The surface that the binder covers on this gammaproteobacterial cytidine deaminase is made largely of loops, bordered by short stretches of helix. Aromatic and aliphatic side chains lie across it, interspersed with polar and charged groups. The starting design, an 80-residue minibinder, meets it with its second and third helices.

Target sequence: MSINYQTILAAMPKTLAKSLAARLEQPFYGQFTAAERETLEQQSGLVDHDLLLALLPLAAEFAYTPVSGFNVGAIAVGESGSLYFGANMELPQQTLFHSVHGEQSAISHAWLAGEKSISDIVVNASPCGHCRQFMNELTTPKELQITLPNEGSKSLSHYLPYAFGPKNLGISYGLMSAPALPLTIESADELVQLALGHAQASYAPYSKSPAAVVLETEDGQHFCGRYAENAAFNPSLPPMQMALNAMMLKQVPFTSIQRALLIEAEAAEISQVRASKSALTSISNVELEVVFGHQE

Starting binder sequence: GETPAEQLSEQLEAYMQEVLEYAEDTGFDDLDEYLEEFMPQYGIIARLAFGNPELSDDEVVRIILMFADEFIGEVEEMLN

A model of the two together, with the target as the first chain:
């Protein structure tokens, strides 16, 4: 109901539109498994980057842009071969500092789905400096490939030749593949335990300040976000924004949130409390619950 | 004395403090929120950069300049 597929399909190559129309009769939340990708390739005759570039308008339709009206779609290719859509998200009555960029959205989508790395990202516009720096936080054995319409594929080092990242600060790992951060909480609350697992899996190598958010909807769905710290700071992704972006990608209305929980370390050098309350207040009347854990 | 990186770091910190005073004086909540998050992060990165013997003086200067550019750009965007 939220996305009008007819307009998007009409603008696509006809063979892809047919294959997608069949797939879109089932619920679609911005992910194609490797098997679904293979089926689309076989039925459309579009493969690899040609398929991904043709899918970008569909990814951009997931965007939430009440401030700018400018939609950016992105598709990340996980190590499994699965495709993860991302789209930008702006929060009403907040500065764009609180927004989520399409590339951040796609990478977060893959990370929350369990991918440990991505090989490619496809985006409908040249990545801005914040997105280039965000992508530079990843650990990959090969240079990440970035594909744009009309420009082919180029490595991240083409876009960020004087990169500053985790290795410059003595960190040997990166986003999506970092070791777990220590954090403990004694609680029988299942939502607290879910958030704790995501906080331990969050990425905060510089501040050592793990954090995660879990949102629960009225029908019992859970949406998680992890802090994703960046060496340059401004590209960092707060856990509330990640959790809200996950709701956006699944087309679940923010008005359905009935419980919002933030886990972070007691006396954390970087706290997510103020930013999480601010972001939540922009879209919900639900009060943020905060639980503090202990680090060893 | 002071190295070029140390001088630049002091200049950036002084500028951040001036922006903080402006945010407090005018009640600009979005800028105040940004400063509350940015200033501690810069402190952490500066501590790591100055404490890393494998970084040359020029590399530390480059790190500080990157943070200065990020700070100035974000503040300018918020004020416009």
């Amino acid at each position: 109901m939220s996305i009008n597929y007819q307009t998007i399909l009409a603008a696509m190559p006809k063979t892809l539109a047919k294959s997608l129309a069949a797939r879109l009769e089932q619920p679609f939340y911005g992910q194609f498994t490797a098997a679904e990708r293979e089926t689309l390739e076989q039925q459309s005759g579009l493969v690899d980057h040609d398929l991904l570039l043709a899918l970008l308008p569909l990814a951009a339709e997931f965007a939430y842009t009440p401030v700018s009206g400018f939609n950016v779609g992105a598709i990340a290719v996980g190590e499994s071969g699965s495709l993860y859509f991302g789209a930008n998200m702006e929060l009403p009555q907040q500065t764009l500092f609180h927004s989520v960029h399409g590339e951040q959205s796609a990478i977060s989508h893959a990370w929350l789905a369990g991918e440990k790395s991505i090989s490619d990202i496809v985006v409908n516009a040249s990545p801005c400096g914040h997105c280039r720096q965000f992508m530079n936080e990843l650990t990959t054995p090969k240079e990440l490939q970035i594909t744009l319409p009309n420009e082919g594929s180029k490595s991240l080092s083409h876009y960020l030749p004087y990169a500053f990242g985790p290795k410059n600060l003595g960190i040997s790992y990166g986003l999506m593949s970092a070791p777990a951060l220590p954090l403990t909480i004694e609680s029988a609350d299942e939502l607290v335990q879910l958030a704790l697992g995501h906080a331990q899996a969050s990425y905060a190598p510089y501040s050592k300040s793990p954090a995660a958010v879990v949102l629960e909807t009225e029908d019992g769905q859970h949406f998680c976000g992890r802090y994703a710290e960046n060496a340059a700071f401004n590209p960092s992704l707060p856990p509330m924004q990640m959790a809200l972006n996950a709701m956006m990608l699944k087309q679940v209305p923010f008005t359905s949130i009935q419980r919002a929980l933030l886990i972070e370390a007691e006396a954390a050098e970087i706290s997510q409390v103020r930013a999480s309350k601010s972001a939540l207040t922009s879209i919900s009347n639900v009060e943020l619950e905060v639980v503090f854990g202990h680090q060893e | 004395g002071e190295t070029p990186a140390e001088q630049l770091s002091e200049q950036l910190e002084a500028y951040m403090q001036e922006v903080l005073e402006y945010a407090e004086d005018t009640g600009f909540d979005d800028l105040d929120e940004y400063l509350e998050e940015f200033m501690p992060q810069y402190g952490i990165i500066a501590r790591l950069a100055f404490g890393n013997p494998e970084l040359s003086d020029d590399e530390v200067v480059r790190i500080i300049l990157m943070f200065a550019d990020e700070f100035i750009g974000e503040v300018e965007e918020m004020l416009n």

All structures and binding changes described here are computed, from a model's assessment of predicted interfaces, and none is measured. Each trial alters the binder and is compared with the reference, the best design up to that point.

## Trial 1: positions 36 and 71

With p.Glu36Asp and p.Phe71Trp, predicted affinity decreases sharply. Binder Glu36, in helix 2, forms a salt bridge with target Arg274, which the shorter aspartate apparently cannot reach. In helix 3, Phe71 only grazes target Asn234, and tryptophan finds no stable partner. Binder Asp32 also loses its bridge to Arg274, so weaker charge pairing may contribute.

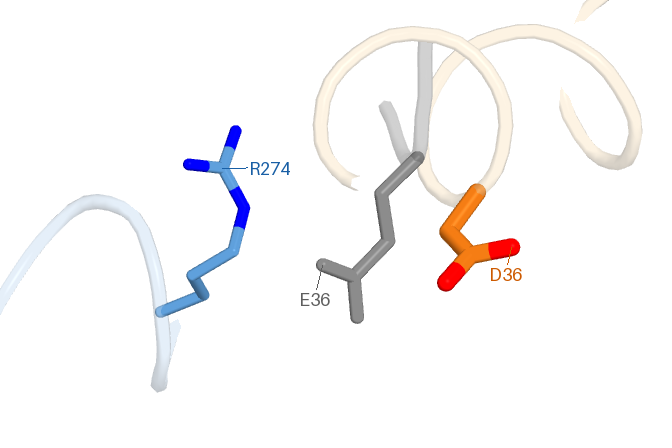
Binder p.Glu36Asp beside target Arg274, with the old side chain in gray, the new one in orange and target residues in blue. These views use one predicted model apiece and draw its polar contacts as dashes; the discussion ignores those that don't recur across predictions.

## Trial 2: positions 16 and 70

The variant carrying p.Met16Gln and p.Glu70Phe scores far below the reference. Position 16, in helix 1, has no lasting target contact in either form. Glu70, in helix 3, hydrogen-bonds to target His130 and Asn234. Phenylalanine instead lies against target Gly129, Gln133, Ala232 and Pro235, and these nonpolar contacts may be a poor exchange for the hydrogen bonds.

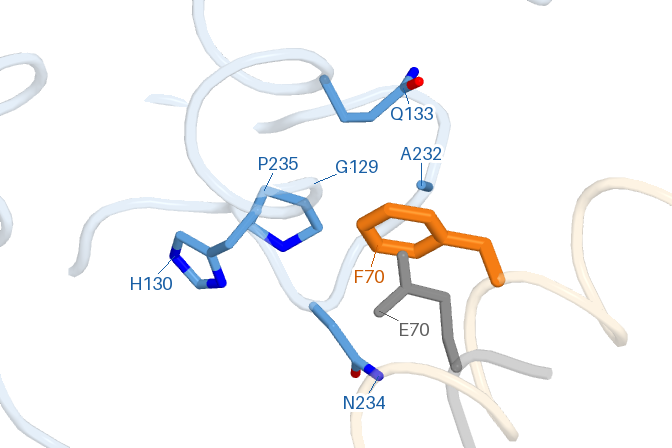
Binder p.Glu70Phe among target Gly129, His130, Gln133, Ala232, Asn234 and Pro235.

## Trial 3: positions 41 and 74

Together, p.Gln41Ala and p.Glu74Met are favored by the calculation. Gln41, in helix 2, touches target Glu229 and Phe233, whereas alanine keeps only Phe233. In helix 3, Met74 takes over the glutamate's contact with target Phe97, and binder Glu33 gains a hydrogen bond to target Ser278. Both substitutions put a nonpolar group beside an aromatic ring, plausibly lowering the cost of shedding water, although their contributions cannot be separated. This design becomes the reference.

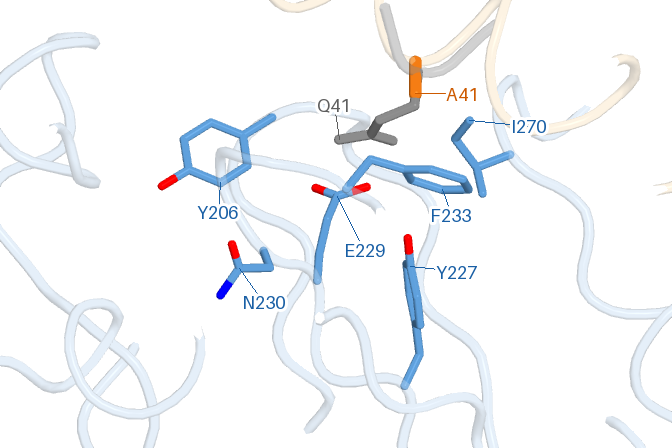
Binder p.Gln41Ala with target Tyr206, Glu229, Phe233 and Ile270.

## Trial 4: positions 25 and 67

The pair p.Asp25Ala and p.Phe67Met is predicted to be very harmful. Position 25, in helix 1, makes no steady target contact before or after. Phe67, in helix 3, covers target Ala231, Ala232 and Phe233, while methionine here retains only Ala232. Binder Met74 also leaves target Phe97. Thinner packing could explain the loss, but so could an indirect effect of Ala25.

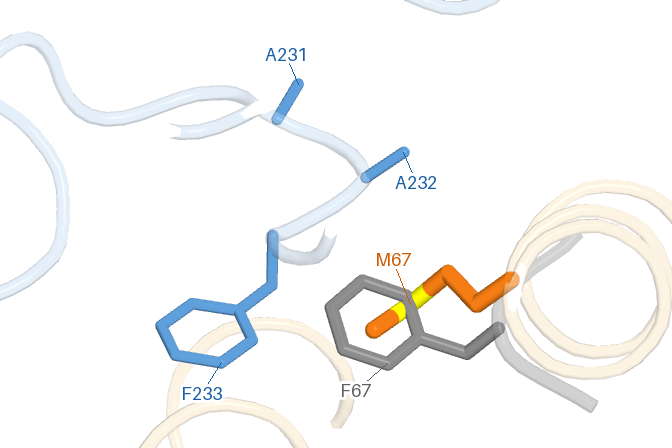
Binder p.Phe67Met beside target Ala231, Ala232 and Phe233.

## Trial 5: positions 44 and 59

Combining p.Ile44Leu with p.Glu59Ser greatly decreases predicted affinity. Ile44, in helix 2, nestles among target Tyr206, Ser207, Glu269 and Ile270, while Glu59, in helix 3, has no persistent target partner. The variant cannot be placed reliably on the target, so its contacts are unknown. Leucine's different branching may fit this site poorly, but that is conjecture.

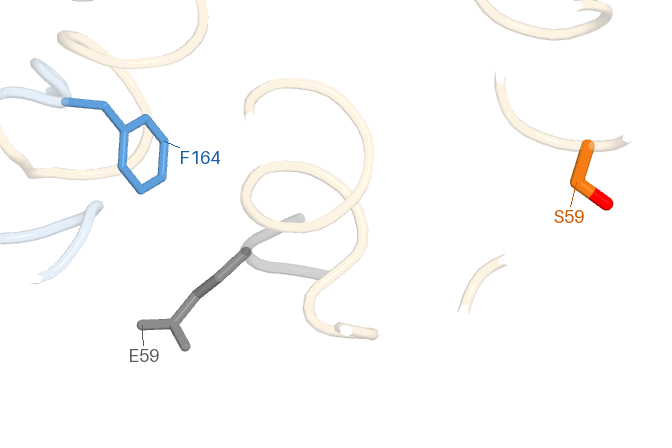
Binder p.Glu59Ser near target Phe164, with the variant laid onto the earlier design's pose.

## Trial 6: positions 33 and 38

The helix 2 substitutions p.Glu33Asp and p.Phe38Leu are strongly disfavored by the calculation. Asp33 preserves the salt bridge with target Arg274 but gives up the glutamate's packing against it and the hydrogen bond to target Ser278. Leu38 still meets target Phe233 but, unlike phenylalanine, misses Asn234. Both side chains shrink, and the lost coverage may matter more than the preserved charge.

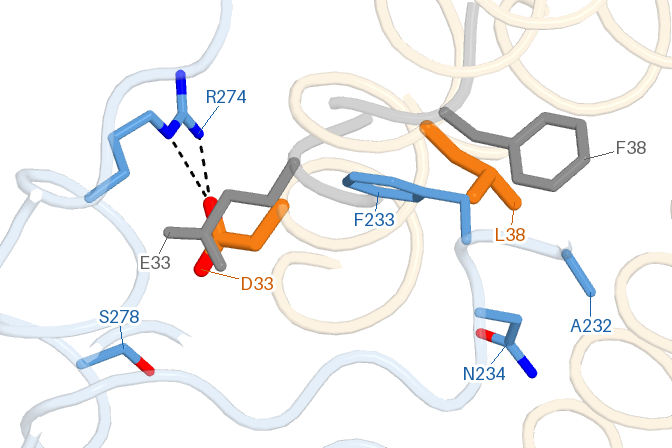
Binder p.Glu33Asp and p.Phe38Leu with target Phe233, Asn234, Arg274 and Ser278.

## Trial 7: positions 74 and 77

After p.Met74Leu and p.Glu77Thr in helix 3, the design scores well below the reference. Position 74 still touches target Phe97, and position 77 still touches target Leu96. Elsewhere, binder Met78 gains contact with Phe97 and binder Glu33 loses its bond to target Ser278. These modest shifts do not explain so large a drop.

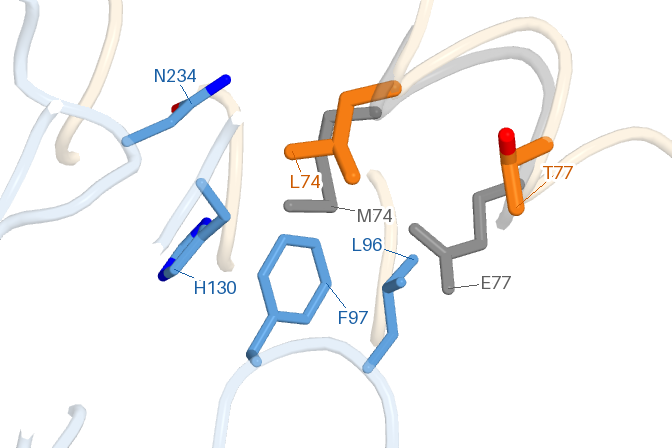
Binder p.Met74Leu and p.Glu77Thr with target Leu96, Phe97, His130 and Asn234.

## Trial 8: positions 63 and 67

Introducing p.Ile63Tyr and p.Phe67Trp lowers predicted affinity steeply. In the reference, these helix 3 residues rest on the target, Ile63 against Phe164 and Phe67 against Ala231 to Phe233. No dependable arrangement emerges for the variant. Two enlarged side chains a helical turn apart may overcrowd this part of the interface.

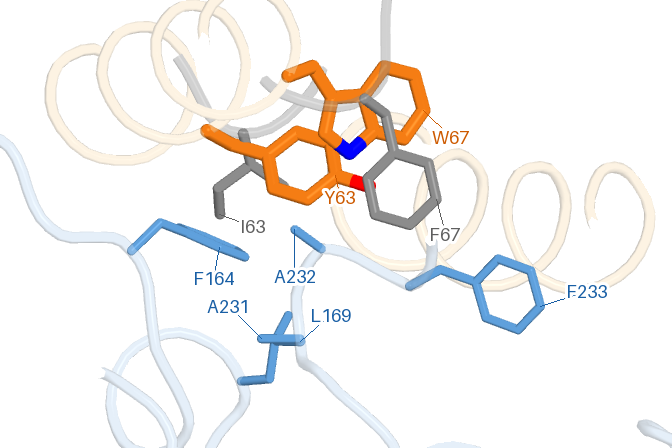
Binder p.Ile63Tyr and p.Phe67Trp with target Phe164, Leu169 and Ala231 to Phe233.

## Trial 9: positions 33 and 67

The calculation heavily disfavors p.Glu33Asp combined with p.Phe67Pro. Binder Glu33 engages target Arg274 and Ser278, and binder Phe67 covers target Ala231 to Phe233, but the variant's position is too uncertain to show what survives. Proline lacks a backbone amide hydrogen and probably distorts helix 3. Asp33, shared with trial 6, may also contribute.

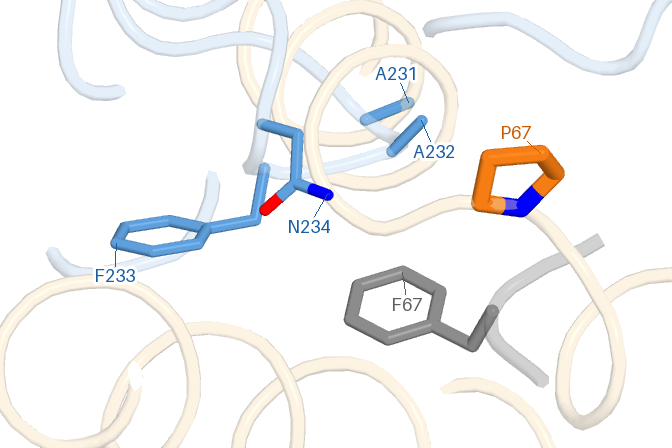
Binder p.Phe67Pro near target Ala231 to Asn234, with the variant laid onto the earlier design's pose.

## Trial 10: positions 49 and 62

For p.Ala49Leu with p.Arg62Gly, the predicted harm is large. Ala49, in helix 2, just brushes target Leu169, and Arg62, in helix 3, holds no steady target contact. The variant has no trustworthy modelled complex. Leucine may need more room than is available, or glycine may loosen the helix.

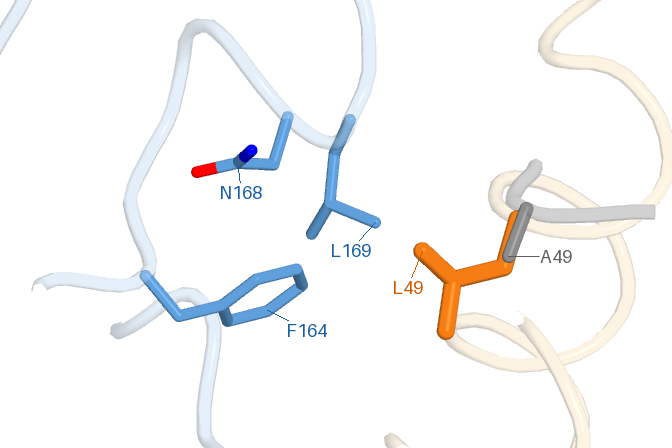
Binder p.Ala49Leu beside target Phe164, Asn168 and Leu169.

## Trial 11: positions 70 and 77

A design with p.Glu70Arg and p.Glu77Asn scores far below the reference. Binder Glu70 touches target Ala232 and hydrogen-bonds to Asn234, whereas arginine bonds only to the Ala232 backbone. Asn77 loses the glutamate's contact with target Leu96. Binder Tyr34 also lets go of Asn234, suggesting that the longer, positive side chain at 70 disturbs the polar network there.

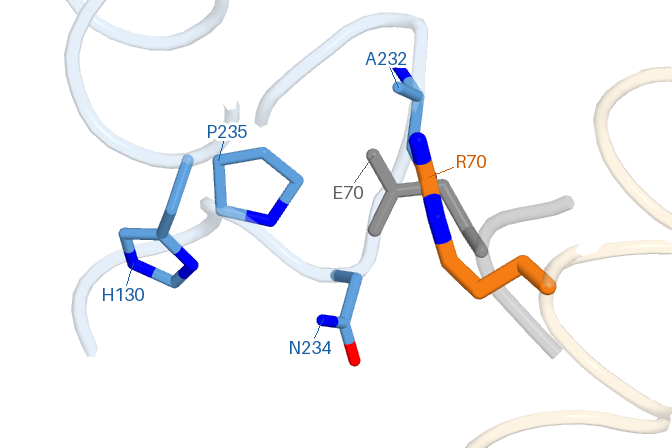
Binder p.Glu70Arg with target His130, Ala232, Asn234 and Pro235.

## Trial 12: positions 33 and 67

With p.Glu33Leu and p.Phe67Met, predicted affinity increases. Leu33 forfeits the salt bridge to target Arg274 and the hydrogen bond to Ser278, but lies against Arg274 and Ala275. Binder Asp29 now forms a salt bridge and a backbone hydrogen bond with that arginine, and binder Pro40 reaches target Ile270. Leucine plausibly suits the arginine's aliphatic stem while neighboring acids satisfy its charge.

Met67 keeps target Ala232 and trades Ala231 and Phe233 for Phe164. The same substitution accompanied a large loss in trial 4, so its effect either depends on context or is outweighed by its partner's. Both substitutions are carried into the new reference.

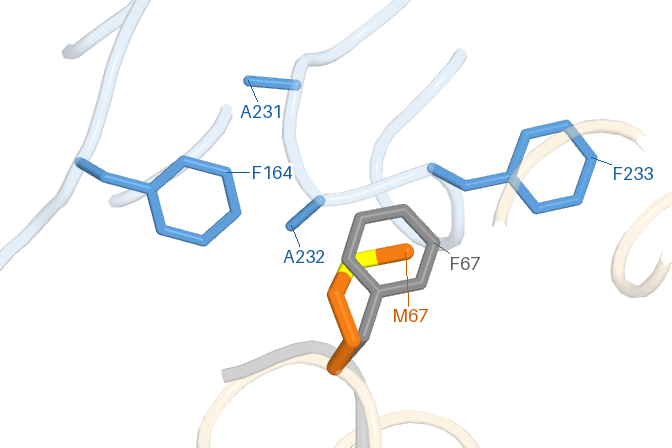
Binder p.Phe67Met with target Phe164, Ala231, Ala232 and Phe233.

## Trial 13: positions 44 and 70

The combination of p.Ile44Tyr and p.Glu70Gln is strongly disfavored by the calculation. Tyr44 keeps the isoleucine's contacts with target Tyr206, Ser207 and Glu269 but loses Ile270, as does binder Pro40. Gln70 retains the hydrogen bonds to target Asn234 but not the one this reference makes to His130. Either the bulkier ring or the missing negative charge could be responsible.

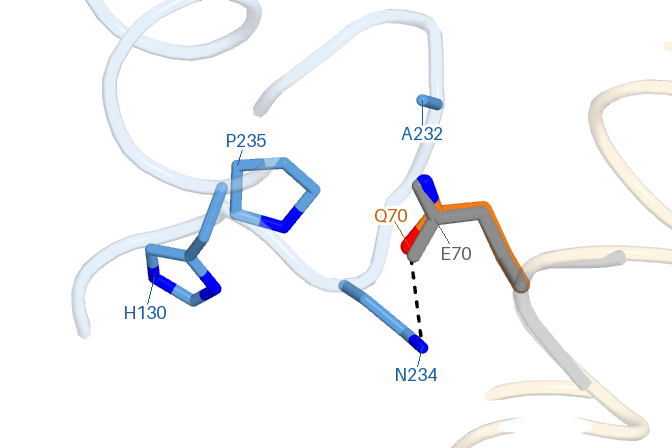
Binder p.Glu70Gln with target His130, Ala232, Asn234 and Pro235.

## Trial 14: positions 32 and 70

Pairing p.Asp32Glu with p.Glu70Tyr is predicted to be harmful. In helix 2, the Asp32 salt bridge to target Arg274 dwindles to a glancing contact with glutamate, and binder Asp29 loses its bonds there too. Tyr70 rests against target Ala232 and Asn234 without the glutamate's hydrogen bonds. Both polar sites thus appear weakened, though the contacts do not explain why the decline is milder than in trial 13.

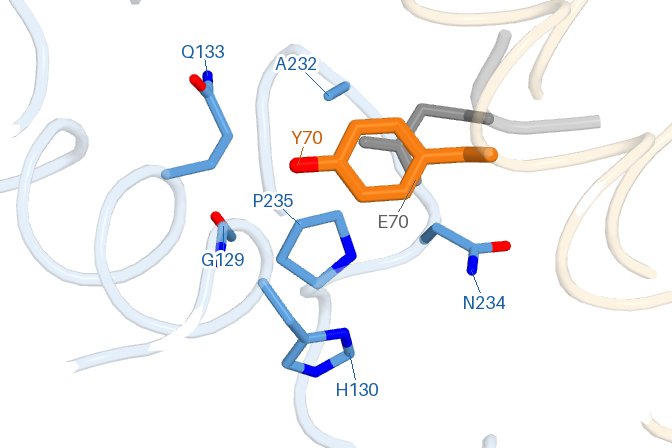
Binder p.Glu70Tyr with target His130, Gln133, Ala232 and Asn234.

## Trial 15: positions 55 and 67

Under p.Leu55Tyr and p.Met67Thr, predicted affinity decreases greatly. Leu55, in the loop between helices 2 and 3, touches target Asn168, and Met67 spans target Phe164 and Ala232. The variant's placement is unresolved. Threonine, short and a poor helix former, may leave this nonpolar patch unfilled, though an effect of Tyr55 cannot be excluded.

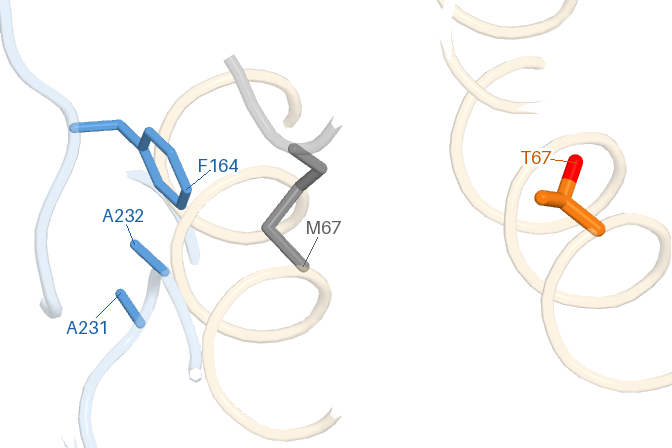
Binder p.Met67Thr near target Phe164, Ala231 and Ala232, with the variant laid onto the earlier design's pose.

## Trial 16: positions 40 and 55

The variant with p.Pro40Leu and p.Leu55Gln scores far below the reference. Pro40, in helix 2, sits against target Ile270, whereas leucine only skims Glu269 and Ile270. Gln55 keeps the contact with target Asn168 and adds a hydrogen bond. However, binder Asp29 loses its bonds to target Arg274, and binder Tyr34 its hydrogen bond to target Asn234, perhaps because replacing proline reshapes helix 2.

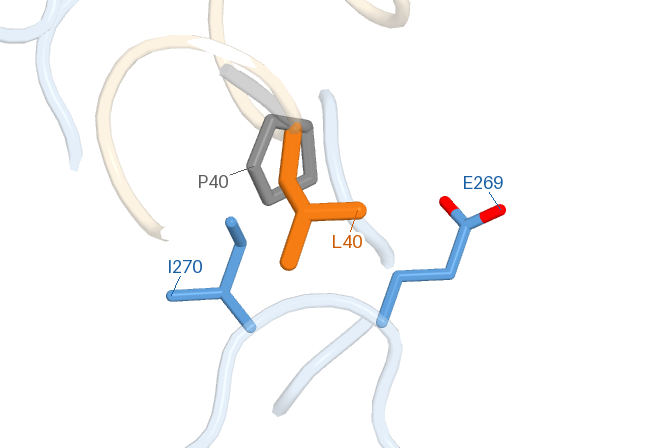
Binder p.Pro40Leu beside target Glu269 and Ile270.

## What the target asks of a binder

The best design comes from trial 12 and carries p.Glu33Leu, p.Gln41Ala, p.Phe67Met and p.Glu74Met. It scores far above the starting design, and its interface is predicted with confidence.

Final binder sequence: GETPAEQLSEQLEAYMQEVLEYAEDTGFDDLDLYLEEFMPAYGIIARLAFGNPELSDDEVVRIILMMADEFIGMVEEMLN

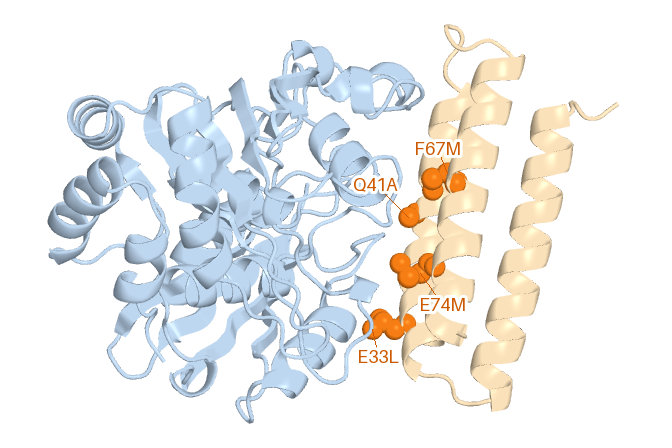
The final complex, with the target in pale blue, the binder in pale orange and the side chains that differ from the start as orange spheres.

Because substitutions were tested in pairs, preferences at single positions remain inferences. The predictions favor a largely nonpolar binder face. Ala41 and Phe38 meet target Phe233; Ile44, Ile45 and Leu48 surround target Tyr206; and Pro40 rests on target Ile270. From helix 3, Ile63, Met66 and Met67 cover target Phe164, while Met74 meets target Phe97.

Two polar sites complete the modelled interface. At target Arg274, the favored arrangement is binder Asp29, Asp32 and Glu36 for charge pairing, with Leu33 for packing. At target Asn234, it is hydrogen bonding from binder Tyr34 and Glu70, the latter also reaching target His130.

The predictions argue against replacing binder Glu70 or Ile44, changing the length of the acids at 32 and 36, or placing aspartate at 33. At position 67, methionine or phenylalanine is favored over tryptophan, threonine or proline. Even chemically conservative exchanges appear in strongly disfavored designs, which suggests that this surface selects for side-chain length and shape as well as polarity.